# A nanobody against a streptococcal YukD-like protein

How does a nanobody cover a surface that is both oily and charged? Our site, on a ubiquitin-binding YukD-like protein from Streptococcus, mixes leucines and isoleucines with arginines and acidic residues across helices and strands. Burying hydrocarbon is generally favorable, but a polar group stripped of water needs a new partner.

Here is the target: MAFENIDITIEYQNKQIDLRISRGLTLIRLEELLKELNILEQLGLNEDSDKKWELHLKNKNITVNRFEMLVNFPLGNGDILEIETYDI

And here is the starting nanobody: EVQLVESGGGVVQPGRSLRLSCAASGFTFSKYTMHWVRQAPGKGLEWIGNIAIESIEFYNPSLKSLVTISRDDSTNTLYLQMNSLRAEDTAIYYCAKASVPNSVVLGTSGLDYWGKGTLVTVSS

Folding the sequences together gives this model.
């Protein structure tokens, strides 16, 4: 079963990266891939053990299940997933 | 030995589409991010985008609406689909391999092997 791709933007502070991903990814798997690919330093996020981070839909006041596939989210082409950091 | 061989270039009219291919050998293709980069006459290198493991695609923001990168890990082939070509898209198009597996750099840094390029000329 093939899922359609979606164009999204990952944003942290004033930096953005545009990517295209499968709607078959879960939000948590996307987070894992961003870490595995070492892309976060290019957004200016220091992956020190002092902070955790999560992806959140920008400008949509919606609670999402991080273990569900992106196809089940109200996420459209051009939407922004914002990295939000918090202290451990 | 790592080899990257681009093909599919040629002369095309403005407004047309063109698909480039890059045949890869000599490494475990599926473990590496693969890039497309172009160089217009008299200009520097312009990073087009890349495609990482699990087919996550990253693009130069200026070009993302004009191009699509894909890969077929079963045939070790990288593709670049270009649509609505314009004269300014005339360039030599290179495929390139990231030096580190399972890693993404946005831009032309960290690319250890390059193909010879294929020329695309967009001309009436």
């Amino acid at each position: 079963m093939a899922f359609e791709n979606i164009d999204i933007t990952i944003e942290y502070q004033n930096k953005q990266i545009d990517l295209r991903i499968s709607r078959g990814l879960t939000l948590i798997r996307l987070e894992e891939l961003l870490k595995e690919l070492n892309i976060l330093e290019q957004l200016g996020l220091n992956e020190d053990s002092d902070k955790k981070w999560e992806l959140h839909l920008k400008n949509k006041n919606i609670t999402v299940n991080r273990f569900e596939m992106l196809v089940n989210f109200p996420l459209g082409n051009g939407d922004i997933l914002e990295i939000e950091t918090y202290d451990i | 030995e790592v080899q990257l061989v681009e093909s599919g270039g040629g002369v095309v009219q403005p407004g047309r589409s063109l698909r480039l291919s890059c045949a890869a050998s000599g490494f475990t293709f599926s473990k590496y991010t693969m890039h497309w980069v172009r160089q217009a006459p008299g200009k520097g290198l312009e990073w087009i985008g890349n495609i990482a493991i699990e087919s996550i695609e990253f693009y130069n923001p200026s070009l993302k609406s004009l191009v699509t990168i894909s890969r077929d890990d079963s045939t070790n082939t990288l593709y670049l689909q270009m649509n609505s070509l314009r004269a300014e898209d005339t360039a030599i198009y290179y495929c390139a391999k990231a030096s580190v597996p399972n890693s993404v750099v946005l831009g032309t840094s960290g690319l250890d092997y390059w193909g010879k390029g294929t020329l695309v000329t967009v001309s009436s």

Every structure and outcome here is a computed prediction, and none comes from an experiment. Numbering runs sequentially along each chain, without an antibody scheme. Each mutant is made from, and compared with, the best design so far, which we call the working design.

## F58->Y/V105->I

We begin with F58->Y in CDR2 and V105->I in CDR3, and the mutant ranks far lower. It has no reliable binding pose. The original F58 lies against target I17, L19, L37 and I39, whereas V105 only grazes target Q42. A hydroxyl buried among hydrocarbons is the likely problem, though we cannot separate the replacements.

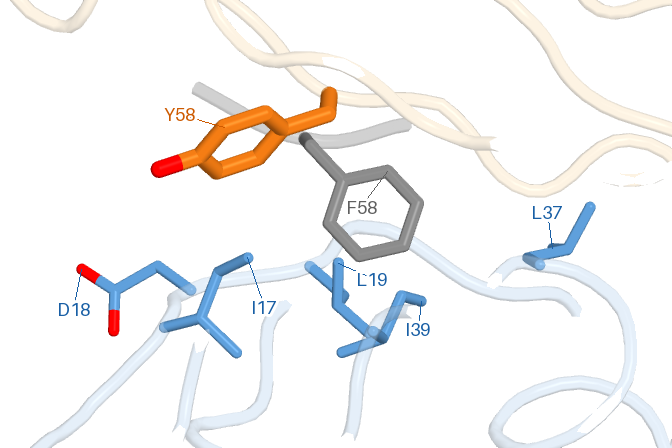
Binder F58->Y is shown beside target I17, L19, L37 and I39, with the old side chain gray, the new one orange and target residues blue. Dashes in these pictures mark polar contacts in a single prediction; the text goes by what most predictions agree on, which may be fewer bonds.

## E57->T

With E57->T in CDR2, the modelled interface improves. Glutamate lies against target R20 and forms a salt bridge with it; threonine keeps only the hydrogen bond between their backbones. Lost contacts hardly explain a gain, but this salt bridge appears dispensable. We carry T57 forward.

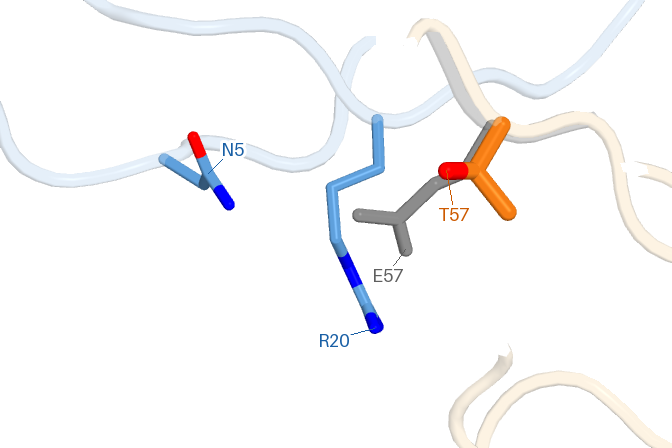
Binder E57->T appears with target N5 and R20.

## I53->N

The CDR2 replacement I53->N is expected to reduce affinity. Isoleucine rests on the target's helical L33 and L37, while asparagine merely brushes L33. Binder S55 and I56 gain contacts, but binder E54 loses its salt bridge to target R29, and both E54 and I56 let go of target L33. A polar amide seems a poor cover for these leucines, so I53 stays.

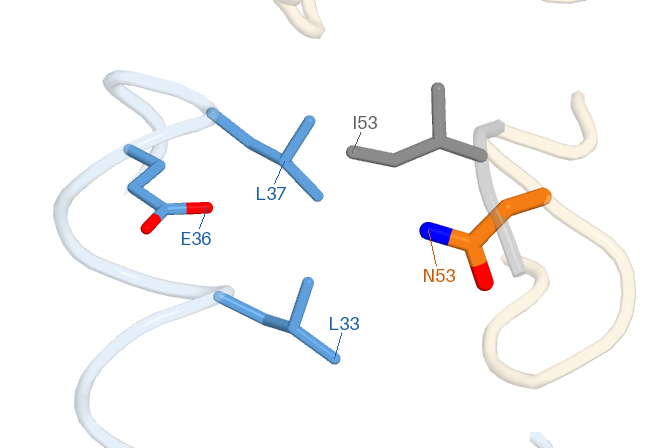
Binder I53->N is drawn with target L33, E36 and L37.

## F58->N/Y59->E

Next come F58->N/Y59->E, and the modelled interface deteriorates sharply, leaving no dependable pose. In the working design, F58 covers target I17, L19 and I39, and Y59 leans on target R20 and hydrogen-bonds to it. Removing both CDR2 rings probably sacrifices too much buried surface, although each one's share is unknown.

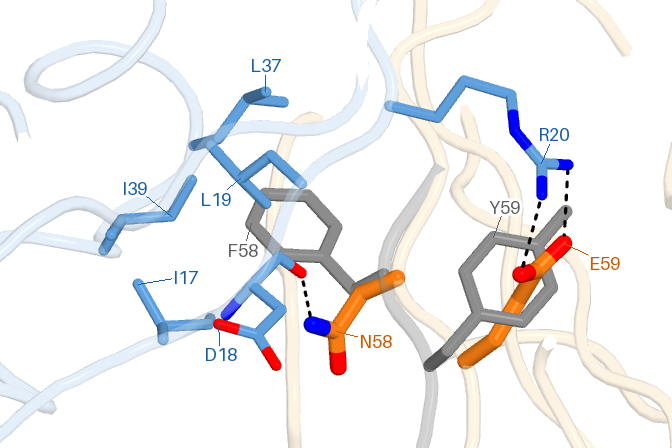
Here we see binder F58->N/Y59->E with target I17, L19, R20 and I39.

## I56->V

Shortening a CDR2 side chain with I56->V leaves the ranking about the same. Both residues touch target I21, and valine trades target L33 for L37. One hydrophobic contact apparently substitutes for another, and the working design keeps I56.

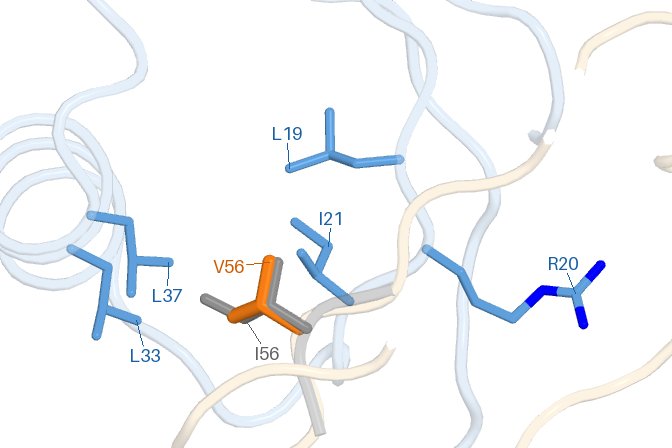
Binder I56->V is shown among target L19, I21, L33 and L37.

## S103->M

In CDR3, S103->M makes little difference to predicted affinity. Serine skims target L37 and N38, and methionine settles against N38. Meanwhile, binder K64 loses its packing against target D18, as does binder L106 against target I39, perhaps cancelling the gain. We keep serine.

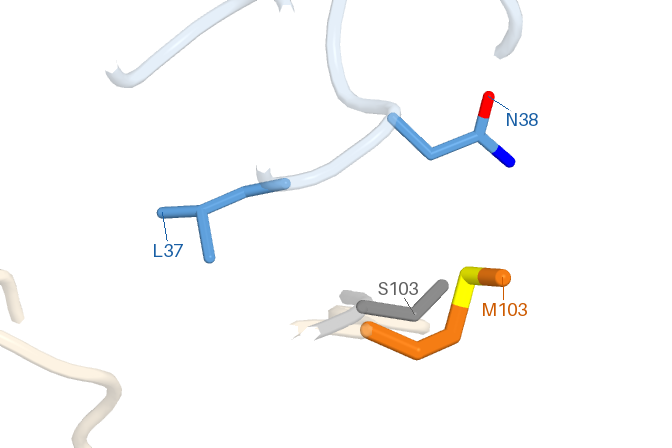
Binder S103->M appears beside target L37 and N38.

## V104->Y

One position along, the V104->Y mutant ranks far lower. Valine nestles against target L37 and I39 while its backbone hydrogen-bonds to the target's L37 backbone and to Q42. With tyrosine, the nanobody cannot be placed with confidence. Plausibly the ring is too large to let the loop come that close.

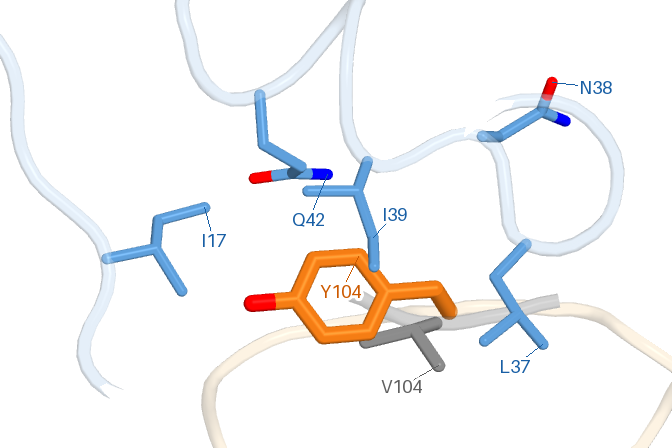
Binder V104->Y is drawn with target I17, L37, I39 and Q42.

## I56->Y/T57->W

Together, I56->Y/T57->W are expected to reduce affinity greatly. Beforehand, I56 meets target I21 and L33, and T57 pairs with the backbone of target R20; afterward, no convincing pose emerges. Either large ring, or both, may crowd this approach to the target's strand.

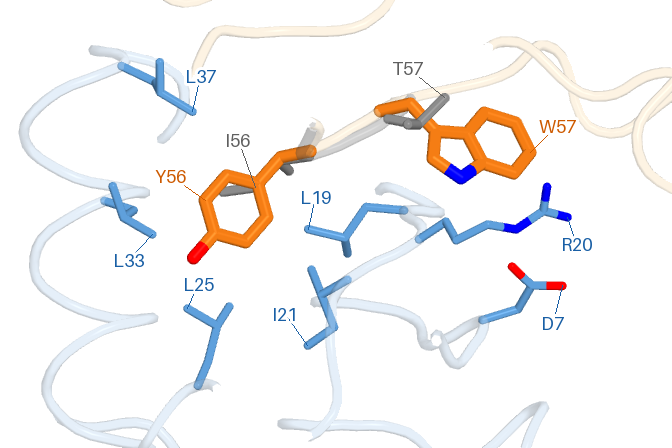
Binder I56->Y/T57->W is laid onto the working design's pose, near target R20, I21 and L33.

## F58->Y/S103->W

With F58->Y/S103->W, the modelled interface deteriorates severely, and the pose becomes uncertain. The original F58 sits on target I17, L19 and I39, while S103 scarcely reaches the target. Both mutants containing Y58 fare badly, which casts suspicion on the hydroxyl, but tryptophan may do harm of its own.

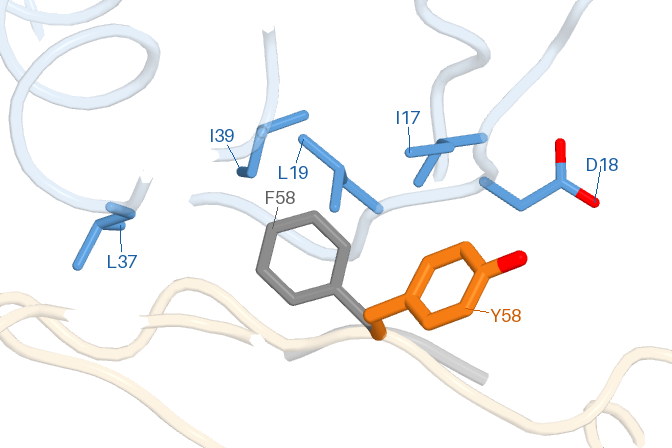
Binder F58->Y is shown with target I17, L19, L37 and I39.

## N102->I

The CDR3 mutant N102->I ranks higher. Asparagine only grazes target E36 and L37, whereas isoleucine lies against E36, and binder I56 and F58 both gain contact with target L37. Why would a hydrocarbon suit a glutamate? That side chain has methylene groups beneath its charge, and isoleucine may be covering them. I102 joins the working design.

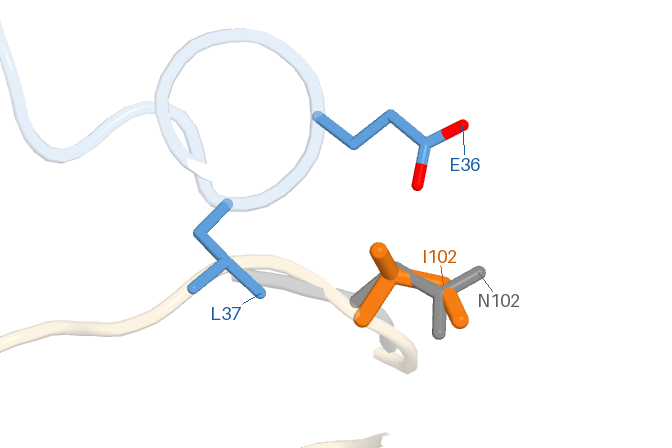
Binder N102->I appears next to target E36 and L37.

## T57->E/Y59->F

The pair T57->E/Y59->F is expected to enhance affinity. Glutamate keeps the backbone bond to target R20 and restores the packing and salt bridge. Phenylalanine keeps tyrosine's contacts with target D18 and R20 and adds L19, while the binder's framework K64 gains a backbone hydrogen bond to target R20. Since glutamate ranked below threonine earlier, F59 is the more plausible contributor, but it is never tested alone. Both go forward.

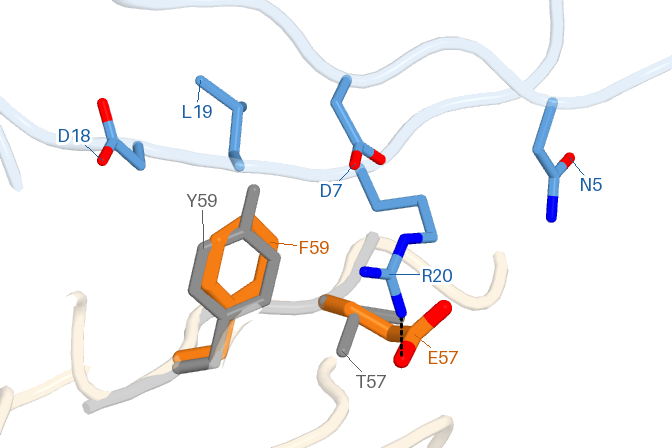
Binder T57->E/Y59->F is drawn with target D18, L19 and R20.

## I56->V

On this new background, I56->V ranks about level with the working design. Valine again holds target I21 and exchanges L33 for L37, while binder I53 picks up target L33. The packing seems simply redistributed, and the replacement is not kept.

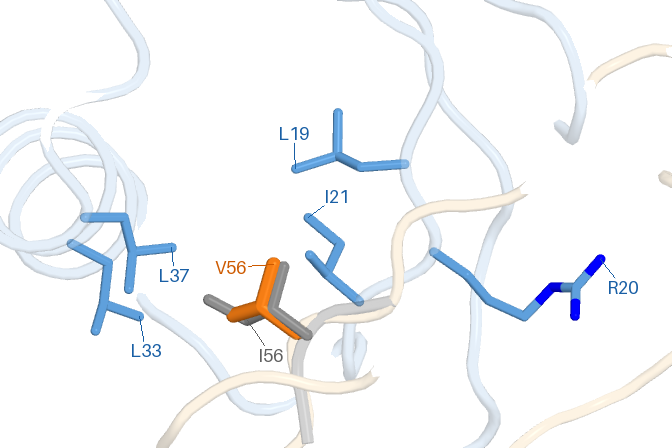
Here is binder I56->V with target I21, L33 and L37.

## E57->M/V104->I

Combining E57->M with V104->I gives a mutant that ranks lower. Methionine retains the packing and backbone bond with target R20, without the salt bridge. Isoleucine still meets target L37 and I39 but loses the backbone hydrogen bond to target Q42, and binder F59 slips off target D18 and L19. The extra carbon at 104 may displace the loop, though this pair alone cannot tell us.

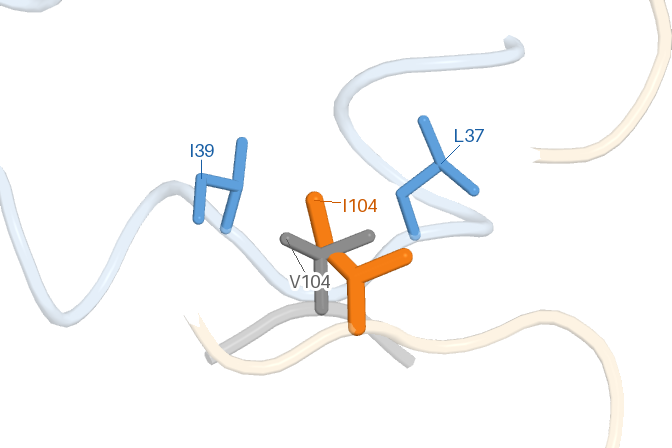
Binder V104->I is shown beside target L37 and I39.

## I56->Y/E57->K

For I56->Y/E57->K, predicted affinity falls steeply, and there is no trustworthy pose. Tyrosine brings bulk where isoleucine fits against target I21 and L33, and lysine puts a positive charge where glutamate pairs with target R20. Crowding and repulsion are both reasonable explanations, and we cannot choose between them.

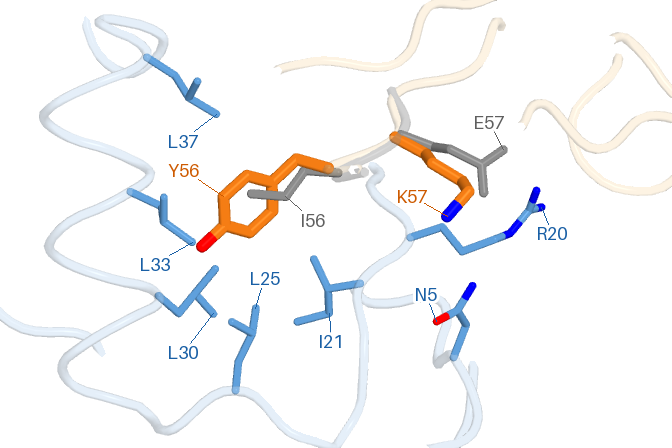
Binder I56->Y/E57->K is overlaid on the working design's pose, with target R20, I21, L33 and L37.

## I56->V/E57->M

When we take I56->V/E57->M together, the modelled interface improves. Valine touches target I21 and L37, leaving L33 to binder I53. Methionine gives up the salt bridge but lies along target R20 with the backbone bond intact. Binder F58 loses target L37 and binder F59 loses target D18 and L19, so contacts alone do not explain the gain.

Still, I56->V alone is neutral on this same background, which points to methionine as helpful, at least beside valine. That also makes V104->I the likelier liability in E57->M/V104->I. We adopt V56 and M57.

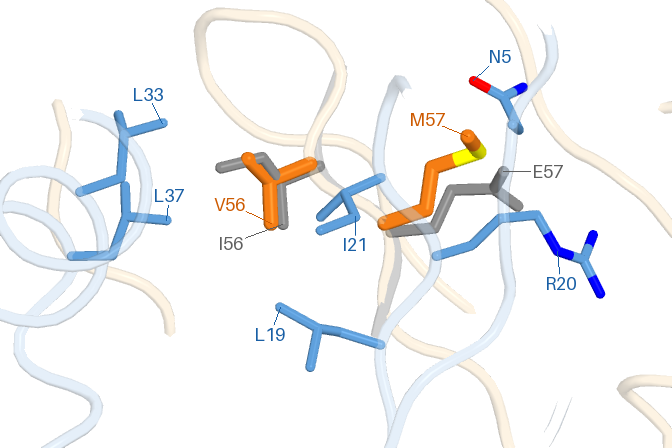
Binder I56->V/E57->M appears with target R20, I21, L33 and L37.

## S103->M

In this setting, S103->M leaves the modelled interface about as good as before. Serine's glancing contacts with target E36, L37 and N38 give way to closer packing against N38. That brings no evident benefit, and serine remains.

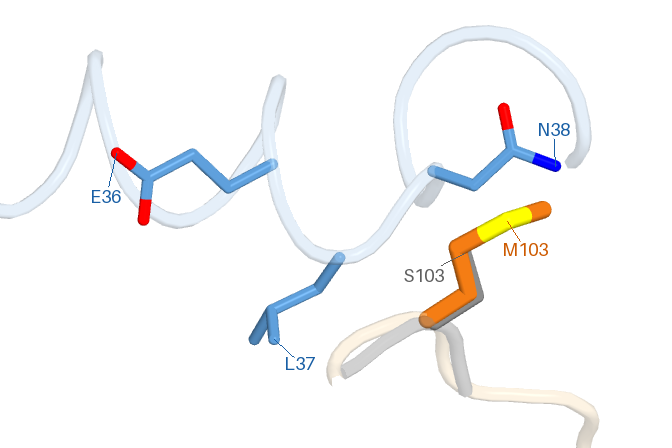
Binder S103->M is drawn near target E36, L37 and N38.

## The resulting design

The best design overall carries I56->V/E57->M/Y59->F/N102->I. It ranks far higher than the starting nanobody, and its interface is predicted with confidence.

Its sequence is: EVQLVESGGGVVQPGRSLRLSCAASGFTFSKYTMHWVRQAPGKGLEWIGNIAIESVMFFNPSLKSLVTISRDDSTNTLYLQMNSLRAEDTAIYYCAKASVPISVVLGTSGLDYWGKGTLVTVSS

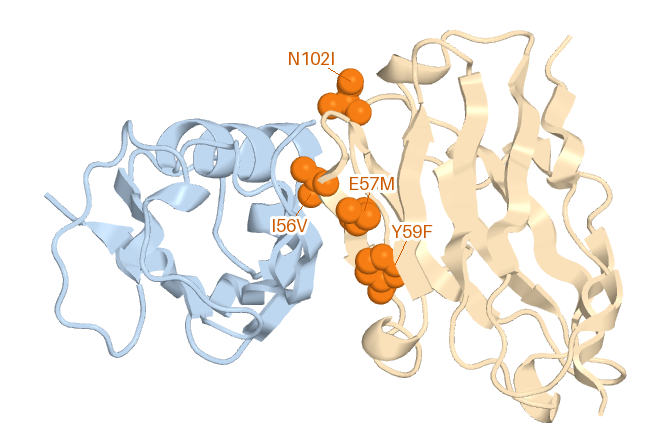
The whole final complex is shown with the target pale blue, the binder pale orange and side chains that differ from the start as orange spheres.

## What this target wants from a binder

The predictions favor compact hydrophobic side chains over the target's leucines and isoleucines. On the binder, that means isoleucine at 53, valine or isoleucine at 56, phenylalanine at 58 and valine at 104. Isoleucine at 102 extends the cover to target E36, while methionine at 103 adds nothing evident.

Around that core, they favor backbone hydrogen bonds from binder 57 to target R20 and from binder 104 to target L37 and Q42. In the best model, binder M57 and F59 lie against target R20, and framework K64, V67 and T68 hydrogen-bond to it, so position 57 needs no negative charge. Salt bridges join binder E54 to target R29 and binder K64 to target D18, though neither binder position is varied.

The predictions disfavor a polar amide at 53 and a large ring at 104. With less certainty, because the evidence comes from paired replacements, they also argue against tyrosine at 56, tyrosine or asparagine at 58, and even the modest extra bulk of isoleucine at 104.